The binder covers a patch of the ribosomal processing cysteine protease Prp from Congzhengia, where a helical stretch lies beside several strands and their adjoining loops. The binder is a nanobody of 113 residues, with binding loops CDR1, CDR2 and CDR3.

Target sequence: MTEICVYRKNKDIVKYSVSGHTGFGPAGEDIVCAAVSALCQAALNGLTDVVGIKAGFEVREGYLACIIPETISEPERRDADILLKTLVLSLKDLEEQYGDYITITELEV

Starting nanobody: EVQLVESGGGVVQPGGSLRLSCVASRILTRNSVIAWYRQTPGNQRDWLATILGNGSTGYADSVKGRFTVSRDNAKNTVYLQMNSLRPEDTALYYCRDFWTGYWGQGTLVTVSS

Numbering runs sequentially along each chain rather than by an antibody scheme. All structures and binding effects here, however believable, are computed and not measured. Each candidate is made from, and compared with, the incumbent, the best design so far. Mutated residues are always the binder's.

## Position 101

What does Gly101 to Phe do in CDR3?

Result: The calculation disfavors it. Glycine only grazes the target's His21 and Ala27, whereas phenylalanine packs against target Gly20, His21 and Cys33. Binder Arg96 stops packing on His21, so the ring may be crowding its neighbor or restricting the loop.

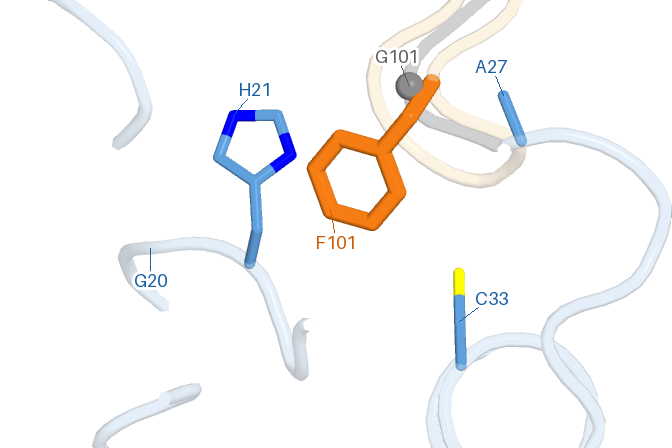
Gly101 to Phe near target Gly20, His21, Ala27 and Cys33, with the old residue gray, the new orange and the target's blue. Each close-up shows one of several predicted models, with close polar atoms joined by dashes; some don't hold up in repeat predictions, and the text doesn't count them.

## Position 98

How does Phe98 to Trp fare in CDR3?

Result: It is strongly disfavored. Tryptophan keeps phenylalanine's contacts with target Val18, Gly62, Tyr63 and Leu64 and also reaches His21. However, binder Arg96 loses its hold on His21, and binder Tyr102 leaves target Ala27. The larger ring probably fits only by disturbing the loop.

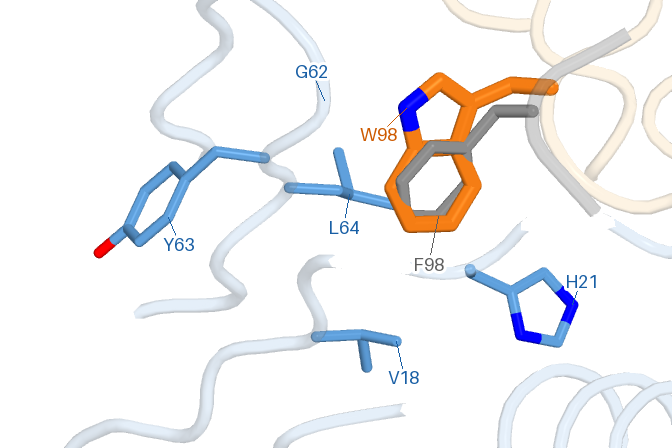
Phe98 to Trp beside target Val18, His21, Gly62, Tyr63 and Leu64.

## Position 96

What follows from Arg96 to His in CDR3?

Result: The calculation favors this candidate, which becomes the incumbent. Arginine packs and hydrogen-bonds with target His21, while histidine makes no lasting target contact. Elsewhere, binder Thr50 gains a hydrogen bond to the backbone of target Arg60, and binder Asn54 stops packing on target Phe57. The shorter side chain may let the binder settle differently, and the His21 bond appears dispensable.

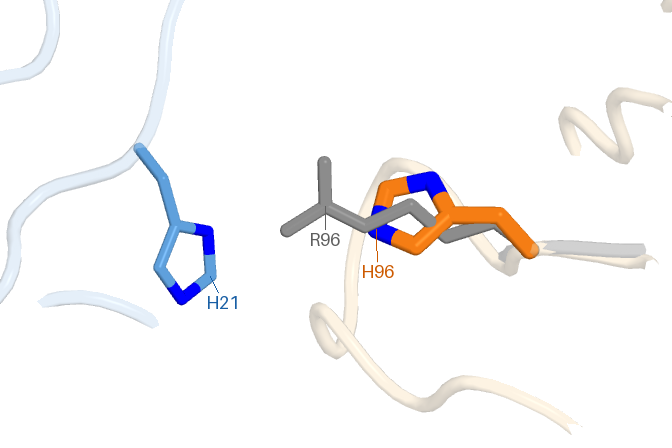
Arg96 to His near target His21.

## Positions 52 and 102

What happens with Leu52 to Tyr in CDR2 and Tyr102 to Leu in CDR3?

Result: The pair is favored and joins His96 in the new incumbent. Tyr52 covers target Phe57 and Leu64 as leucine did, and a broad ring plausibly suits these hydrophobic strand residues. Leu102 keeps target Ala27 but gives up Gly28. Binder Phe98 gains target Ser19, while binder Arg30 loses its hydrogen bond to target Asn45. Neither mutation can be credited alone.

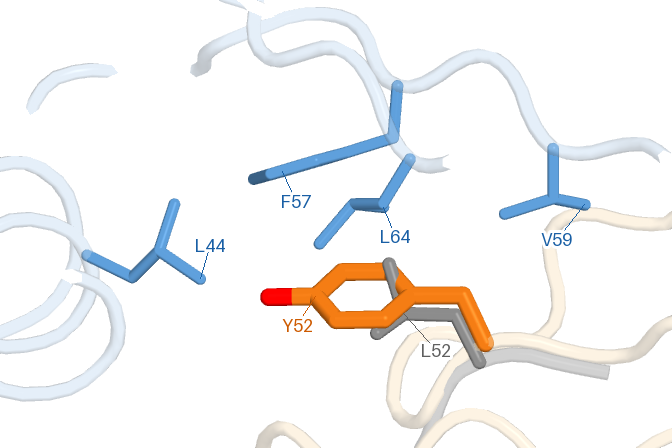
Leu52 to Tyr among target Leu44, Phe57, Val59 and Leu64.

## Position 57

How does Thr57 to Lys compare in CDR2?

Result: The calculation is essentially indifferent, and the incumbent stays. Both side chains merely brush target Val59, so the added length and charge seem to find no partner.

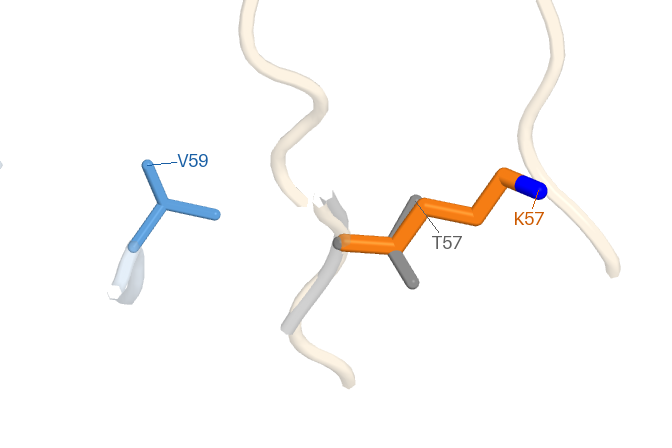
Thr57 to Lys near target Val59.

## Position 54

What comes of Asn54 to Phe in CDR2?

Result: This mutation is disfavored. Asparagine lightly touches target Phe57, but the new ring finds no stable contact. Binder Tyr52 gains target Leu44, and binder Phe98 trades target Ser19 for His21. A hydrophobic group without a partner may unsettle the fit.

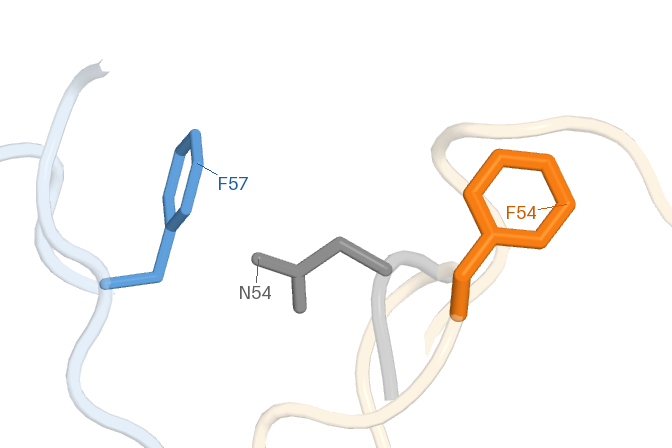
Asn54 to Phe near target Phe57.

## Positions 58 and 102

What is the effect of Gly58 to Thr in CDR2 with Leu102 to Phe in CDR3?

Result: The calculation disfavors the combination. Where glycine hardly meets target Val59, threonine hydrogen-bonds to its backbone and packs on both Val59 and Arg60. Phe102 adds target Gly28 to Ala27, and binder Arg30 regains its bond to target Asn45. These gains leave the outcome unexplained.

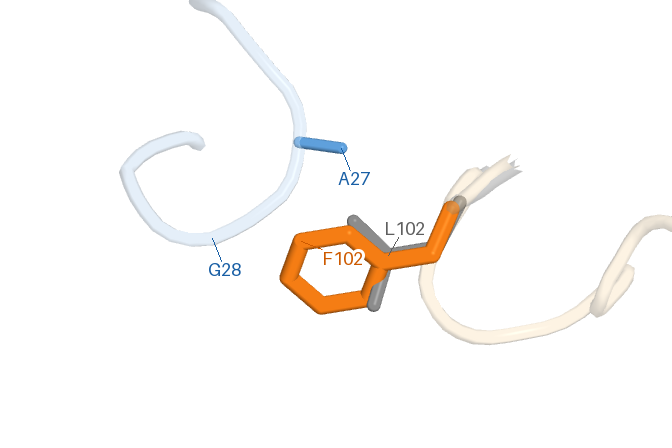
Leu102 to Phe beside target Ala27 and Gly28.

## Positions 57 and 99

How do Thr57 to Asp in CDR2 and Trp99 to Leu in CDR3 fare?

Result: They are heavily disfavored, and no reliable binding arrangement emerges. In the incumbent, Trp99 packs against target Ser37, Cys40, Gln41 and Leu64, with a backbone hydrogen bond to Ser37. Leucine probably cannot fill this space between helix and strand. Position 57 is peripheral, though its new negative charge could also contribute.

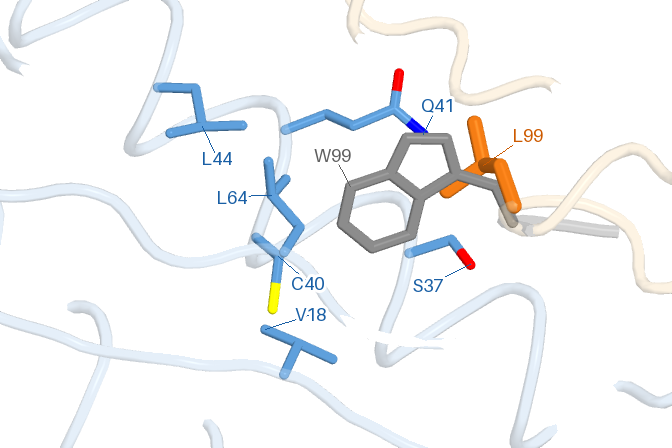
Trp99 to Leu, laid onto the earlier pose, among target Ser37, Cys40, Gln41 and Leu64.

## Positions 30 and 58

What about Arg30 to Gln in CDR1 with Gly58 to Ala in CDR2?

Result: This candidate is strongly disfavored, with no dependable placement on the target. Neutral glutamine cannot replace arginine's salt bridge to target Asp49. Gly58 only skims target Val59, but both candidates replacing it fall behind, so its flexibility may matter too.

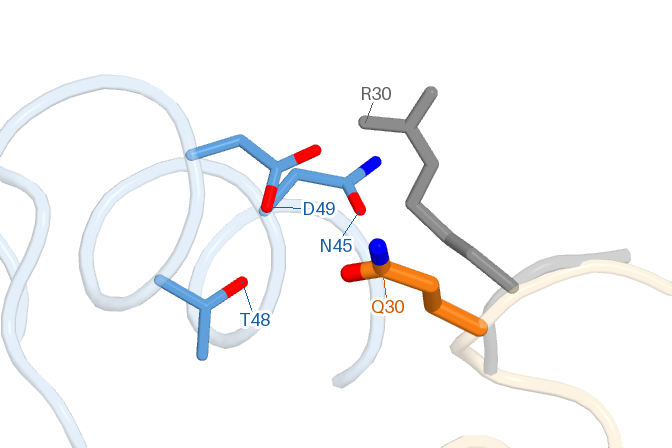
Arg30 to Gln, laid onto the earlier pose, near target Asn45, Thr48 and Asp49.

## Positions 31 and 56

What do Asn31 to Ile in CDR1 and Ser56 to Trp in CDR2 bring?

Result: The calculation disfavors them by a wide margin. Asn31 packs on target Gln41 and Leu44 and hydrogen-bonds to Asn45; isoleucine makes only a backbone hydrogen bond to Gln41. Ser56 grazes target Phe57 and Val59, whereas tryptophan spreads over Leu44, Ala55, Phe57, Leu64 and Cys66. The binder shifts, its Tyr52 leaving Phe57 and its Thr50 losing the bond to target Arg60. The new packing may come at the expense of the original fit.

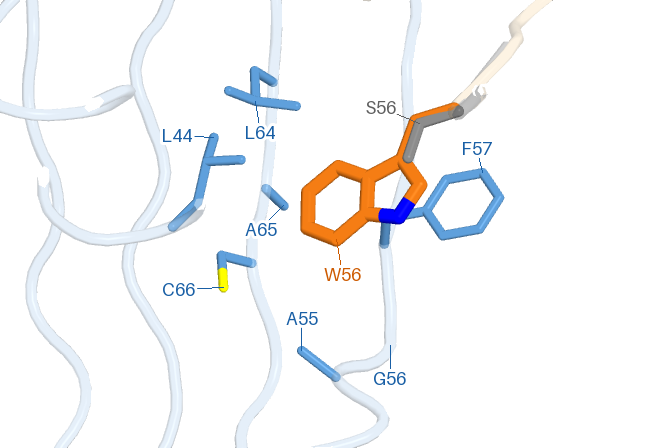
Ser56 to Trp, with the old binder laid onto the new pose, near target Leu44, Ala55, Phe57, Leu64 and Cys66.

## Positions 31 and 99

Where do Asn31 to Tyr in CDR1 and Trp99 to Phe in CDR3 lead?

Result: The pair is sharply disfavored, and the binder's position becomes uncertain. Both original residues lie against the target's helix around Gln41. Tyrosine may be too bulky to reproduce the hydrogen bond to target Asn45, and phenylalanine too small to replace tryptophan. Their effects cannot be separated.

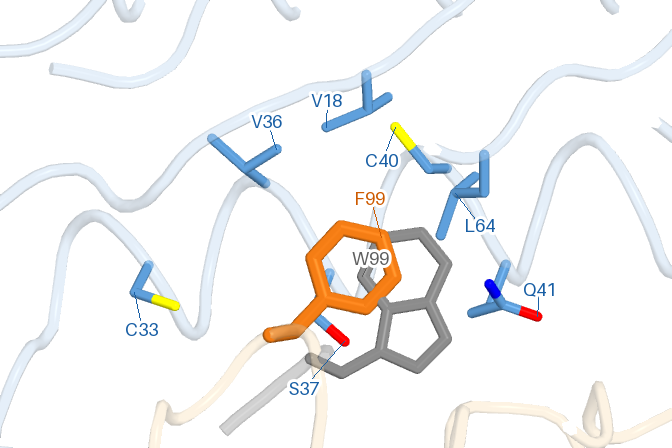
Trp99 to Phe among target Val18, Ser37, Cys40, Gln41 and Leu64.

## Positions 52 and 98

What happens with Tyr52 to Leu in CDR2 and Phe98 to Glu in CDR3?

Result: These mutations are strongly disfavored. Leu52 still covers target Phe57 and Leu64. Glu98 abandons target Val18, Ser19 and Gly62 for Gly23 and Phe24, pairing its backbone with those of Phe24 and Gly25. Binder Trp99 and Thr50 lose their hydrogen bonds to target Ser37 and Arg60, respectively. Since Leu52 served in earlier incumbents, a charge at the largely nonpolar Phe98 site is the likelier cause.

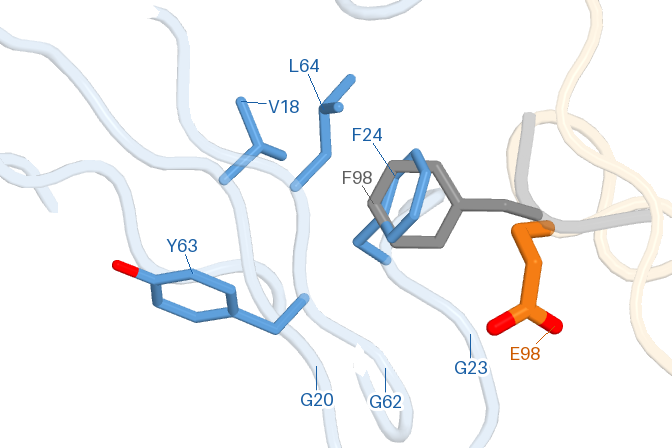
Phe98 to Glu with target Val18, Gly23, Phe24, Gly62 and Leu64.

## Position 29

What does Thr29 to Val do in CDR1?

Result: The calculation heavily disfavors it. Threonine just brushes target Gln41, and valine has no persistent contact. Yet binder Arg30 loses its salt bridge to target Asp49, and binder Asn31 stops packing on Gln41 and Leu44. Valine swaps a hydroxyl for a methyl, suggesting that threonine helps shape the loop for its neighbors.

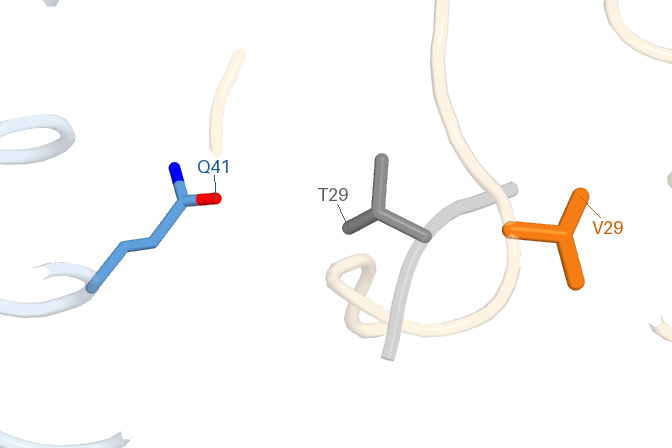
Thr29 to Val near target Gln41.

## Positions 29 and 98

How do Thr29 to Ser in CDR1 and Phe98 to Leu in CDR3 compare?

Result: Together they are strongly disfavored. Neither new residue keeps a stable target contact, so the light touch on target Gln41 and the packing on Val18, Ser19 and Gly62 disappear. Leucine may lack the ring's reach. Serine retains a hydroxyl, but this pairing cannot show whether that suffices.

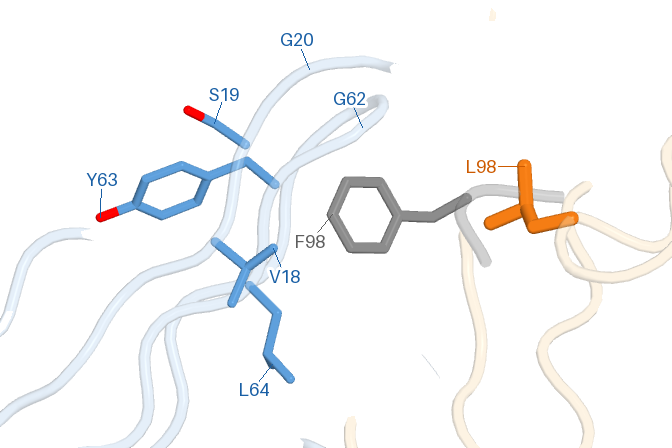
Phe98 to Leu near target Val18, Ser19 and Gly62.

## Positions 54 and 98

What follows from Asn54 to Asp in CDR2 with Phe98 to Leu in CDR3?

Result: The calculation greatly disfavors this candidate and finds no convincing arrangement. Asn54 has only a glancing contact with target Phe57, whereas Phe98 packs on the neighboring strand and loop. Leu98 recurs here, which casts suspicion on losing the ring without clearing the aspartate.

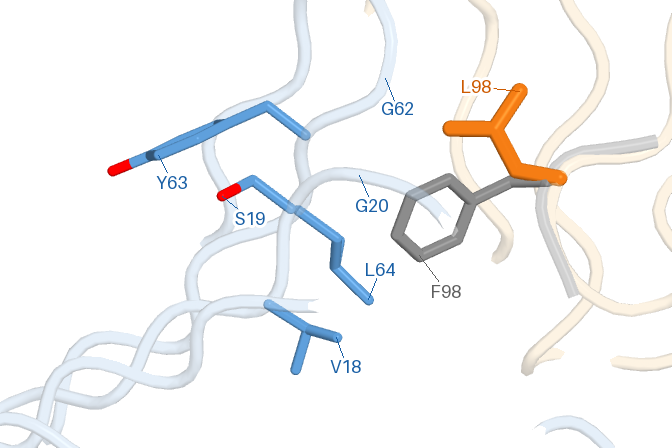
Phe98 to Leu, laid onto the earlier pose, near target Val18, Ser19 and Gly62.

## Positions 31 and 102

What comes of Asn31 to Phe in CDR1 and Leu102 to Tyr in CDR3?

Result: The combination is disfavored. Phe31 packs on target Gln41, Leu44 and Asn45 but cannot make asparagine's side-chain hydrogen bond. Tyr102 adds target Gly28 to Ala27, and binder Arg30 bonds to Asn45 again. Either the lost polar group or the restored ring could be responsible.

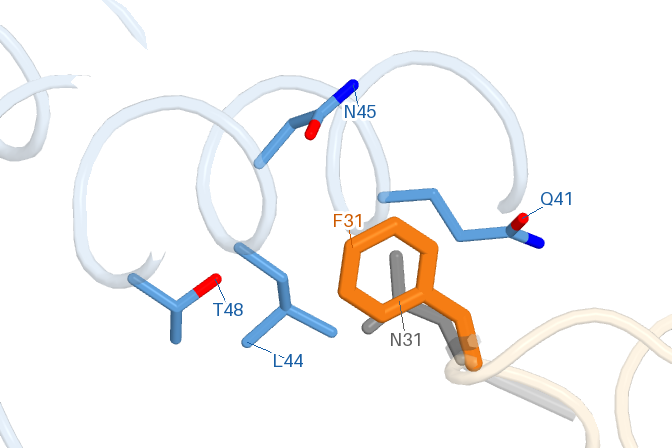
Asn31 to Phe beside target Gln41, Leu44, Asn45 and Thr48.

## What this target wants

The best design carries Arg96 to His, Leu52 to Tyr and Tyr102 to Leu. The calculation strongly favors it over the start and models its interface with confidence.

Final nanobody: EVQLVESGGGVVQPGGSLRLSCVASRILTRNSVIAWYRQTPGNQRDWLATIYGNGSTGYADSVKGRFTVSRDNAKNTVYLQMNSLRPEDTALYYCHDFWTGLWGQGTLVTVSS

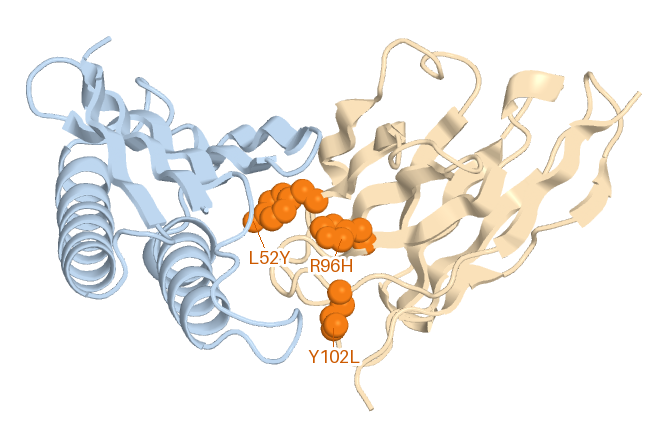
The final complex, with the target pale blue, the binder pale orange and side chains that differ from the start as orange spheres.

The predictions favor a hydrophobic center: binder Trp99 between the target's helix and Leu64, and binder Phe98 against target Val18, Ser19 and Gly62. Along the helix, they favor positively charged Arg30 facing target Asp49 and small, polar Asn31 facing target Asn45, apparently supported by binder Thr29. Evidence for Arg30, Asn31 and Trp99 comes only from paired mutations.

On the strands, the preferred design sets Tyr52 against target Phe57 and Leu64, and Thr50 against Val59 and the Arg60 backbone. Its framework residues Tyr37 and Trp47, never varied, cover target Glu61. Histidine is favored over arginine at binder position 96, and Leu102, at target Ala27, is favored in combination with Tyr52.

The predictions argue against resizing or charging Phe98, shrinking Trp99, putting valine at 29, or adding phenylalanine at 54 or 101. Extra contacts alone do not improve predicted binding, especially when established ones are displaced.